# Nanobody mutations at the surface of a transglutaminase-like protein

One aspartate on a target helix takes hydrogen bonds from neighboring residues in the starting nanobody's CDR2 loop. It belongs to a transglutaminase-like domain-containing protein from Betaproteobacteria.

Target sequence: MRNGLWQGTLLLCLGLFAVAAGAQERVVVCYNYGCQSTATVSFSKRQLAEVRDLLDDALNAAHERELIAVVIGRLLGWAGKQSPIRADRGGNYADEGIHGAMDCIDHATTTTRLLNMLARRGWLHWHRVLEPQVRTRVLIFDHWSAVIEEVPKAPFRDDDPLTSKHYVVDSWFYDNGQPAVVMPLDDWLDWEGPNVEHVEHE

Starting nanobody: QVQLQESGGGLVQAGGSLRLSCAASGSTVSKHIITWYRQAPGKQREWVATMTYRGSTLYASSVEGRFTLSRDNAKNTVYLQMNSLKPEDTAVYYCNLAKNYKQYWGQGTQVTVSS

The predicted pose of the binder on its target:
């Protein structure tokens, strides 16, 4: 009597957890500007293992931010092979009307969903995912991005301003498959980072 | 400032080999992610291979088993050994280094694989 109840409960719990841990991942991506269209993409166990192994190589928060840039690029590249977003080109303000093109809202929404997937799987060790943020120039030009916050694992070195531990993960600038831009939110709000002029090619 | 110089491209027959080099100045390759990309005419730039901080390497499925990354820290250089080359590998190959929230690109080196 006592052994049957404990054995049955243990087996059920183990079986359920094992099956759930092995499932592939599905994520909804946005496109056609302003998330007017969506598609569901799948990531295989092999693709997810590559992402986990990359992120596990980080030794600190700065490493994790650089790896997040690469990982978001890889995930969007795989999503492009499964959806119309293969048509998206980085940093293009004038591709509205092209099926599969993504504006900054599409990128911010989609990249936040990808980051939340990584967080739910426990693969972000130094950051948590925040709601997207917007920057505005001259009251009429808005640009949105996903945002992460560094979560300290050790005693603080200094007291930083509210946004000093916040970073954008801005996937709009480059083609799918290329690394996202990850930079301090304060700098991004001041319109730092890659611009339409591409100054990093100097 | 960070500068990257690719070299080692050229014309080679299918089945041949080339070794690309990415020499860095202004930054240490072992402290950053180094990635090779390639771009064929009329196509988007595509990821080829990445070397991470601990020297772990990842490859695109189209090149896995044929391409090998290595690093010489004394020369501050990352290498892409390309074996069993195919006409589909024809592209300009670019090295990328991420530092201080900027992406640094080399000028690219042309690889042409003839039938």
């Amino acid at each position: 009597m006592r052994n049957g109840l404990w054995q049955g409960t243990l087996l059920l719990c183990l079986g359920l957890f094992a099956v759930a841990a092995g499932a592939q991942e599905r994520v909804v991506v946005c496109y056609n500007y302003g998330c007017q269209s969506t598609a569901t993409v799948s990531f295989s166990k092999r693709q997810l293992a590559e992402v986990r192994d990359l992120l596990d190589d980080a030794l600190n928060a700065a490493h994790e931010r650089e790896l997040i840039a690469v990982v978001i690029g890889r995930l969007l590249g795989w999503a492009g092979k499964q959806s119309p977003i293969r048509a998206d080109r980085g940093g293009n303000y004038a591709d509205e009307g092209i099926h599969g093109a993504m504006d900054c809202i599409d990128h911010a929404t989609t990249t936040t969903r990808l980051l939340n997937m990584l967080a739910r799987r426990g693969w972000l060790h130094w950051h948590r995912v925040l709601e997207p943020q917007v920057r505005t120039r001259v009251l009429i030009f808005d640009h949105w991005s996903a945002v992460i916050e560094e979560v300290p694992k050790a005693p603080f070195r200094d007291d930083d301003p509210l946004t000093s531990k916040h970073y954008v993960v801005d996937s709009w600038f480059y083609d799918n498959g290329q690394p996202a831009v990850v930079m301090p939110l304060d700098d991004w709000l001041d319109w730092e980072g890659p611009n339409v002029e591409h100054v990093e090619h100097e | 400032q960070v500068q990257l110089q690719e070299s080692g491209g050229g014309l080679v027959q299918a089945g041949g080999s080339l070794r690309l080099s990415c020499a860095a100045s202004g930054s240490t390759v072992s402290k950053h992610i180094i990635t090779w990309y390639r771009q064929a005419p009329g196509k988007q730039r595509e990821w080829v291979a990445t070397m991470t901080y601990r020297g772990s390497t990842l490859y695109a499925s189209s090149v896995e088993g044929r391409f090998t990354l290595s690093r010489d820290n004394a020369k501050n250089t990352v290498y892409l050994q390309m074996n069993s080359l195919k006409p589909e590998d024809t592209a300009v190959y670019y090295c990328n280094l991420a530092k201080n929230y900027k992406q640094y690109w080399g000028q690219g080196t042309q690889v042409t694989v003839s039938s």

All structures and mutation effects here are computed, not measured. Numbering is sequential along each chain and follows no antibody scheme.

CDR1 and CDR2 face a largely helical surface bearing target Asp57, Glu66 and Leu67, while CDR3 reaches target Pro179 and Val182 through Pro184. Each variant mutates the reference, meaning the best nanobody so far, and is compared with it.

## 1. What does Ala98→Val do in CDR3?

Ala98→Val gives a predicted gain and becomes the reference. Alanine only grazes target Glu66, whereas valine packs against it, probably filling spare room. Binder Gln103 also gains contact with target Tyr174 and a hydrogen bond to the target's Pro179 backbone.

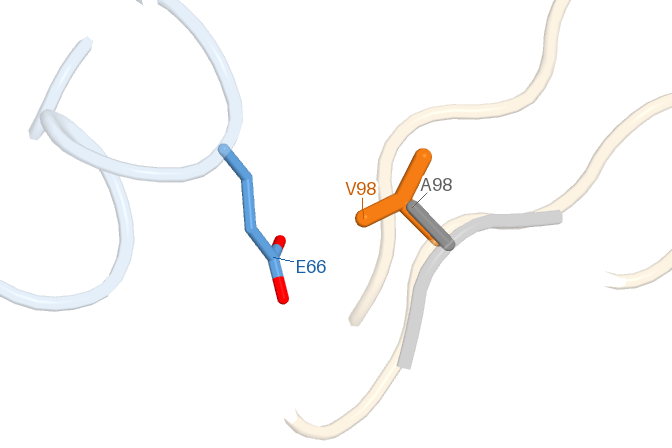
Ala98→Val beside target Glu66, with the old side chain gray, the new one orange and target residues blue. Throughout, dashed lines are the polar contacts of just the one model drawn; the discussion ignores those that don't recur across predictions.

## 2. How does Tyr53→Phe fare in CDR2?

With Tyr53→Phe the modelled interaction gets stronger, and the mutation is kept. Tyrosine's hydrogen bonds to target Glu66 and the His63 backbone disappear, but the ring lies against target His63, Glu66 and Leu67. Binder His32 now hydrogen-bonds to that glutamate, perhaps making the hydroxyl dispensable.

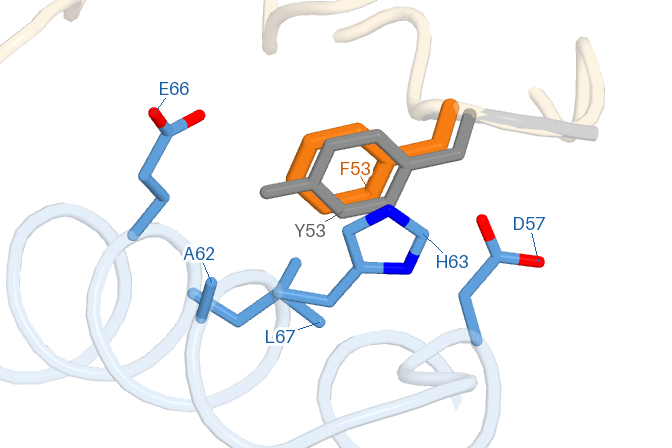
Tyr53→Phe with target Asp57, His63, Glu66 and Leu67.

## 3. What follows from Leu58→Ile?

Leu58→Ile scores level with the reference, so leucine stays. Both isomers contact target Glu50 and Leu54 from CDR2, suggesting that branching matters little here. Binder Tyr101 picks up contacts with target Arg65 and Tyr167, without evident benefit.

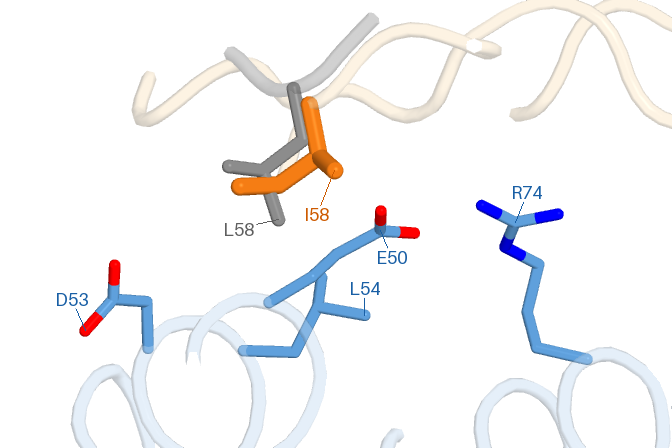
Leu58→Ile with target Glu50, Asp53, Leu54 and Arg74.

## 4. How does Arg54→Lys compare?

Arg54→Lys is superior by the score and is carried forward. Lysine still rests against target Asp57 and Leu59, but this CDR2 position loses its salt bridge and backbone hydrogen bond to the aspartate. Those losses do not explain the gain, though a new salt bridge between binder Glu64 and target Arg46 may contribute.

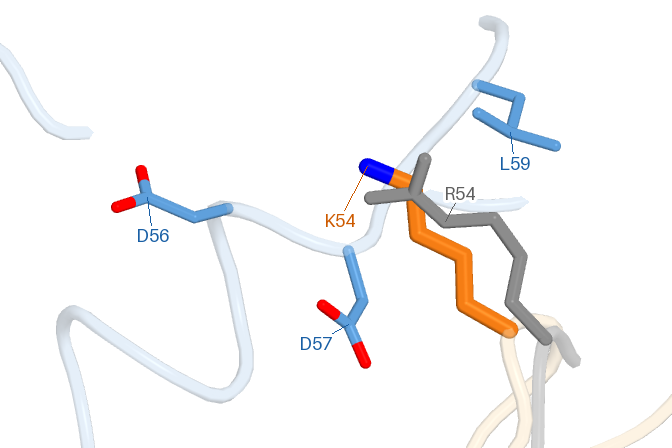
Arg54→Lys with target Asp56, Asp57 and Leu59.

## 5. What happens with Thr52→Asn?

Thr52→Asn brings a large predicted loss and is dropped. Both side chains touch and hydrogen-bond to target Asp57, so the contacts leave the result unexplained. Threonine's branched shape may suit CDR2 better.

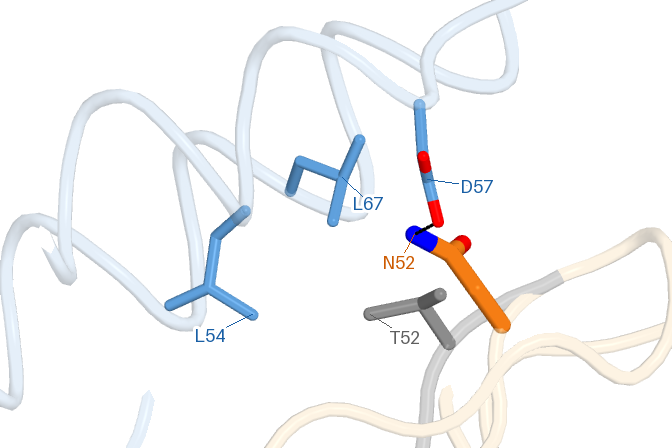
Thr52→Asn with target Leu54, Asp57 and Leu67.

## 6. What is the effect of Ser56→Gly?

Ser56→Gly weakens the modelled interaction, so serine remains. Glycine gives up serine's hydrogen bond to target Asp57 and may loosen CDR2. The backbones of binder Phe53 and Lys54 gain hydrogen bonds to that aspartate, apparently without compensating.

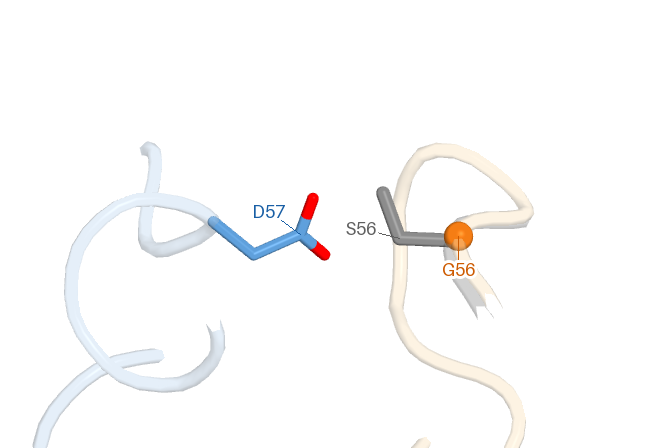
Ser56→Gly beside target Asp57.

## 7. What does Phe53→Tyr do in the current reference?

Phe53→Tyr scores below the reference and is set aside. The restored hydroxyl again bonds to target Glu66 and the His63 backbone. As in variant 2, phenylalanine is preferred, possibly because these bonds do not repay the cost of stripping water from the hydroxyl.

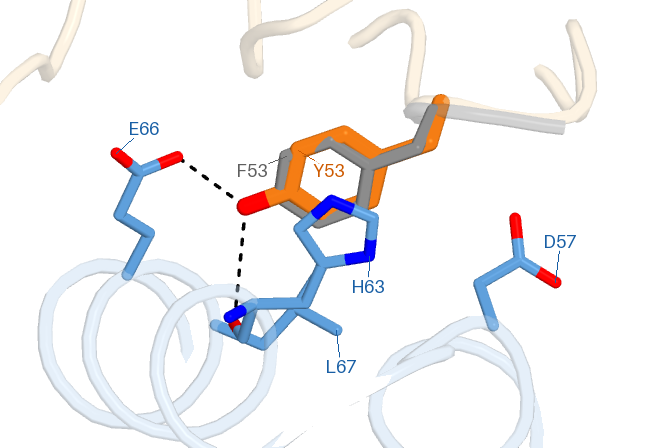
Phe53→Tyr with target Asp57, His63, Glu66 and Leu67.

## 8. How does Phe53→Lys fare?

Phe53→Lys is far inferior by the score and is discarded. The variant cannot be placed reliably, so its contacts are unknown. Despite the acidic residues nearby, a flexible charged chain seems a poor substitute for the ring against target His63, Glu66 and Leu67.

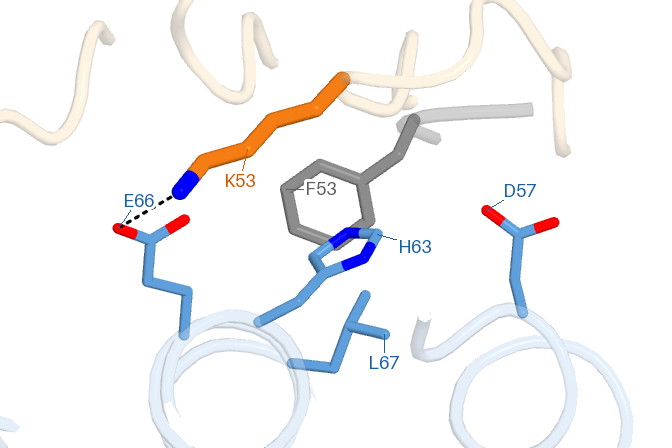
Phe53→Lys with target Asp57, His63, Glu66 and Leu67.

## 9. What follows from Thr52→Asp?

Thr52→Asp scores far below the reference, which stands. No dependable binding arrangement emerges. Threonine hydrogen-bonds to target Asp57, and a carboxylate in its place would plausibly repel that residue.

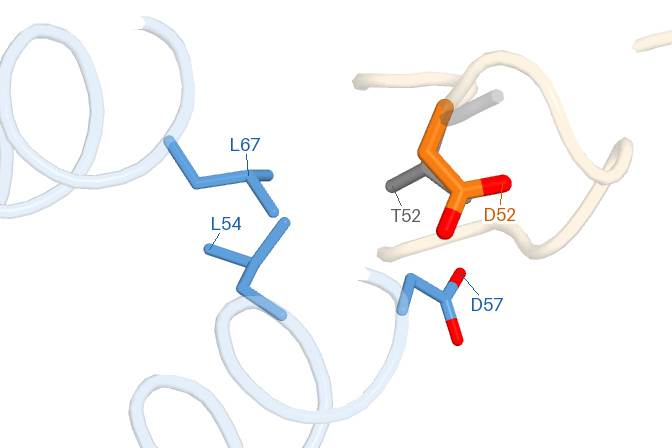
Thr52→Asp, laid onto the earlier design's pose, with target Leu54, Asp57 and Leu67.

## 10. How does Phe53→Leu compare?

The Phe53→Leu variant is expected to be a much weaker binder and is not kept. Leucine touches target His63 but no longer Glu66 or Leu67. Binder His32, Ile33 and Ser56 also lose contacts with target Glu66, Val70 and Asp57, respectively. Hydrophobicity alone seems insufficient, and the flat ring may help seat both CDR1 and CDR2.

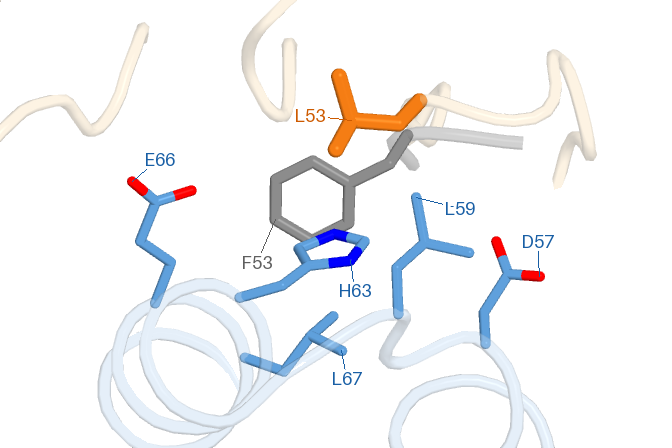
Phe53→Leu with target Asp57, Leu59, His63, Glu66 and Leu67.

## 11. What happens with Thr52→Lys?

Thr52→Lys leaves the modelled interaction essentially unchanged, and threonine stays. Lysine trades the hydrogen bond to target Asp57 for a salt bridge with target Asp53, while lying along target Leu54 and Asp57. Binder Ile33 and Phe53 gain backbone hydrogen bonds, but Ile33 loses packing and binder Ser56 loses its hydrogen bond. These changes appear to cancel.

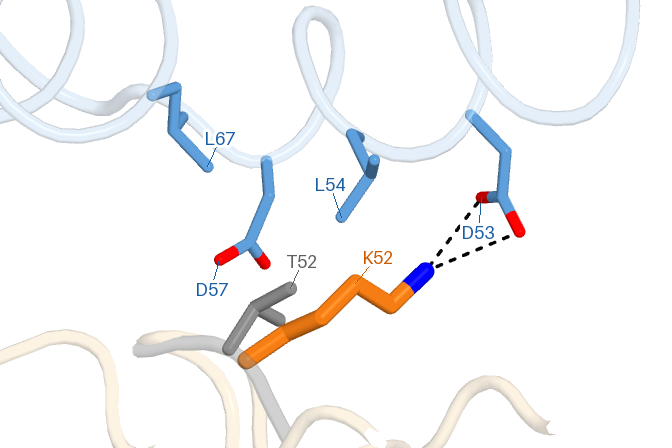
Thr52→Lys with target Asp53, Leu54, Asp57 and Leu67.

## 12. What does Tyr101→Phe do in CDR3?

Tyr101→Phe roughly ties with the reference, which keeps tyrosine. Either ring covers target Val182, Met183 and Pro184, and phenylalanine also touches target Tyr167. The hydroxyl seems to add little on this largely nonpolar patch.

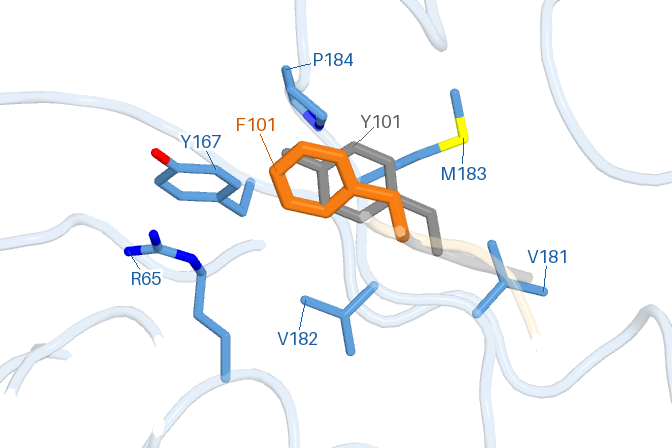
Tyr101→Phe with target Arg65, Tyr167, Val182, Met183 and Pro184.

## 13. What is the effect of Leu58→Lys?

Leu58→Lys scores above the reference and replaces it. Lysine preserves the packing against target Glu50 and Leu54 and adds contact and a salt bridge with target Asp53. Its hydrocarbon stem probably does leucine's job while its charged tip complements the acidic helix, which isoleucine could not do.

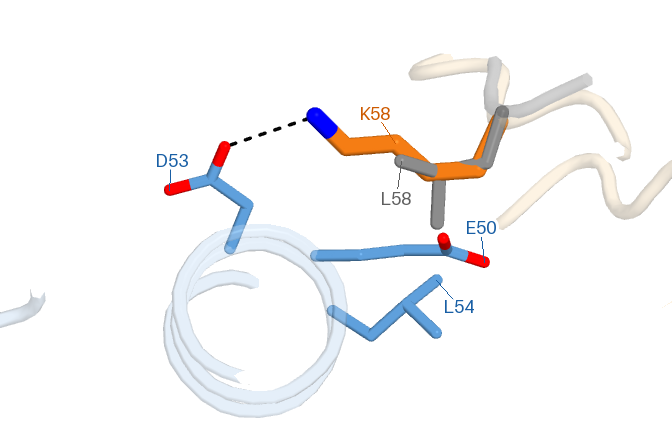
Leu58→Lys with target Glu50, Asp53 and Leu54.

## 14. How does Thr52→Val fare?

Thr52→Val gives a predicted loss and is dropped. Valine still touches target Asp57 but cannot hydrogen-bond through its side chain. Since valine and threonine are nearly the same shape, the missing hydroxyl is the likely cause.

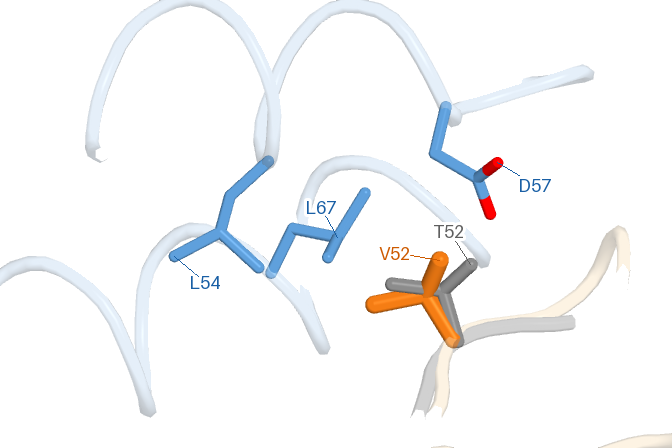
Thr52→Val with target Leu54, Asp57 and Leu67.

## 15. What follows from Tyr101→His?

With Tyr101→His the modelled interaction gets much weaker, so tyrosine remains. In the reference it hydrogen-bonds to target Arg65 and lies against target Tyr167 and Val182 through Pro184. The variant's placement is uncertain, but a smaller, more polar ring may cover this patch poorly.

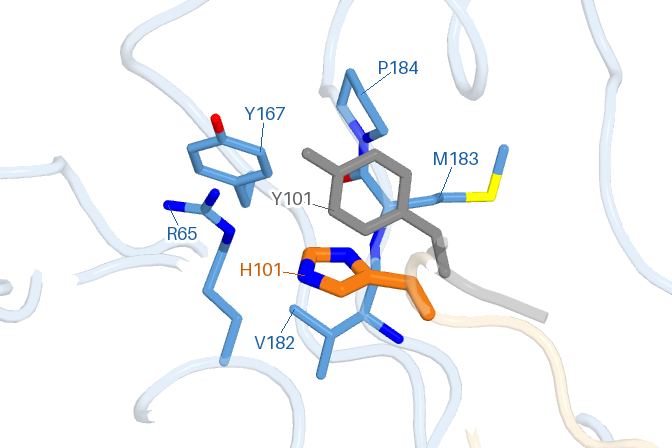
Tyr101→His, laid onto the earlier design's pose, with target Arg65, Tyr167, Val182, Met183 and Pro184.

## 16. What happens with Lys99→Met?

Lys99→Met produces a large predicted loss and is rejected. This CDR3 lysine only brushes target Glu66, and the variant has no trustworthy pose, so contacts cannot account for the result. The charge might complement the acidic surface or support the loop's shape.

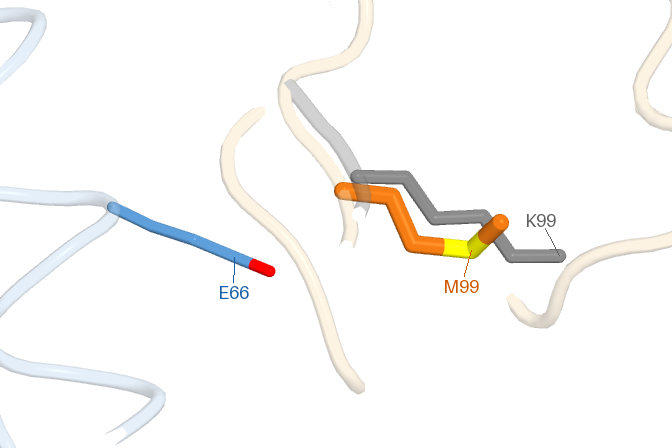
Lys99→Met beside target Glu66.

## What does this target want from a binder?

The best design is variant 13, carrying Tyr53→Phe/Arg54→Lys/Leu58→Lys/Ala98→Val. It scores far above the starting nanobody, and its interface is predicted with moderate confidence.

Final nanobody: QVQLQESGGGLVQAGGSLRLSCAASGSTVSKHIITWYRQAPGKQREWVATMTFKGSTKYASSVEGRFTLSRDNAKNTVYLQMNSLKPEDTAVYYCNLVKNYKQYWGQGTQVTVSS

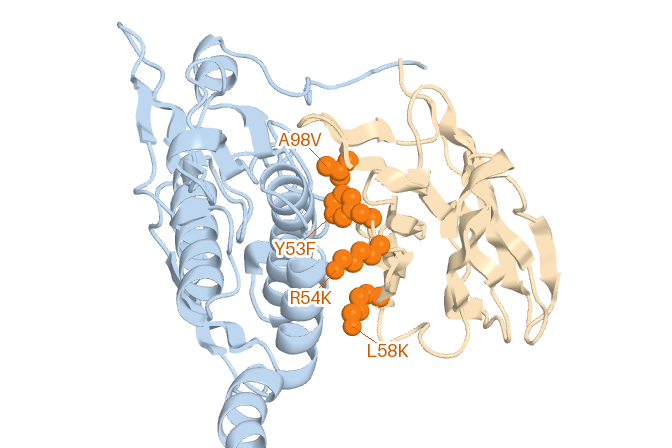
The whole final complex, with the target pale blue, the binder pale orange and side chains that differ from the start as orange spheres.

The predictions favor two aromatic anchors. Binder position 53 prefers phenylalanine against target His63, Glu66 and Leu67. Binder position 101 accepts tyrosine or phenylalanine over target Val182 through Pro184.

Along the acidic helix, they favor hydrogen-bond donors and positive charge: binder Thr52 and Ser56 toward target Asp57, and binder Lys58 toward target Asp53. Elsewhere in the binder, lysine is tolerated at 52 and preferred to arginine at 54, while valine is preferred to alanine at 98.

The binder changes to avoid, by these predictions, are leucine or lysine at 53, asparagine or aspartate at 52, histidine at 101 and methionine at 99. Tyrosine at 53, valine at 52 and glycine at 56 carry smaller but clear predicted costs.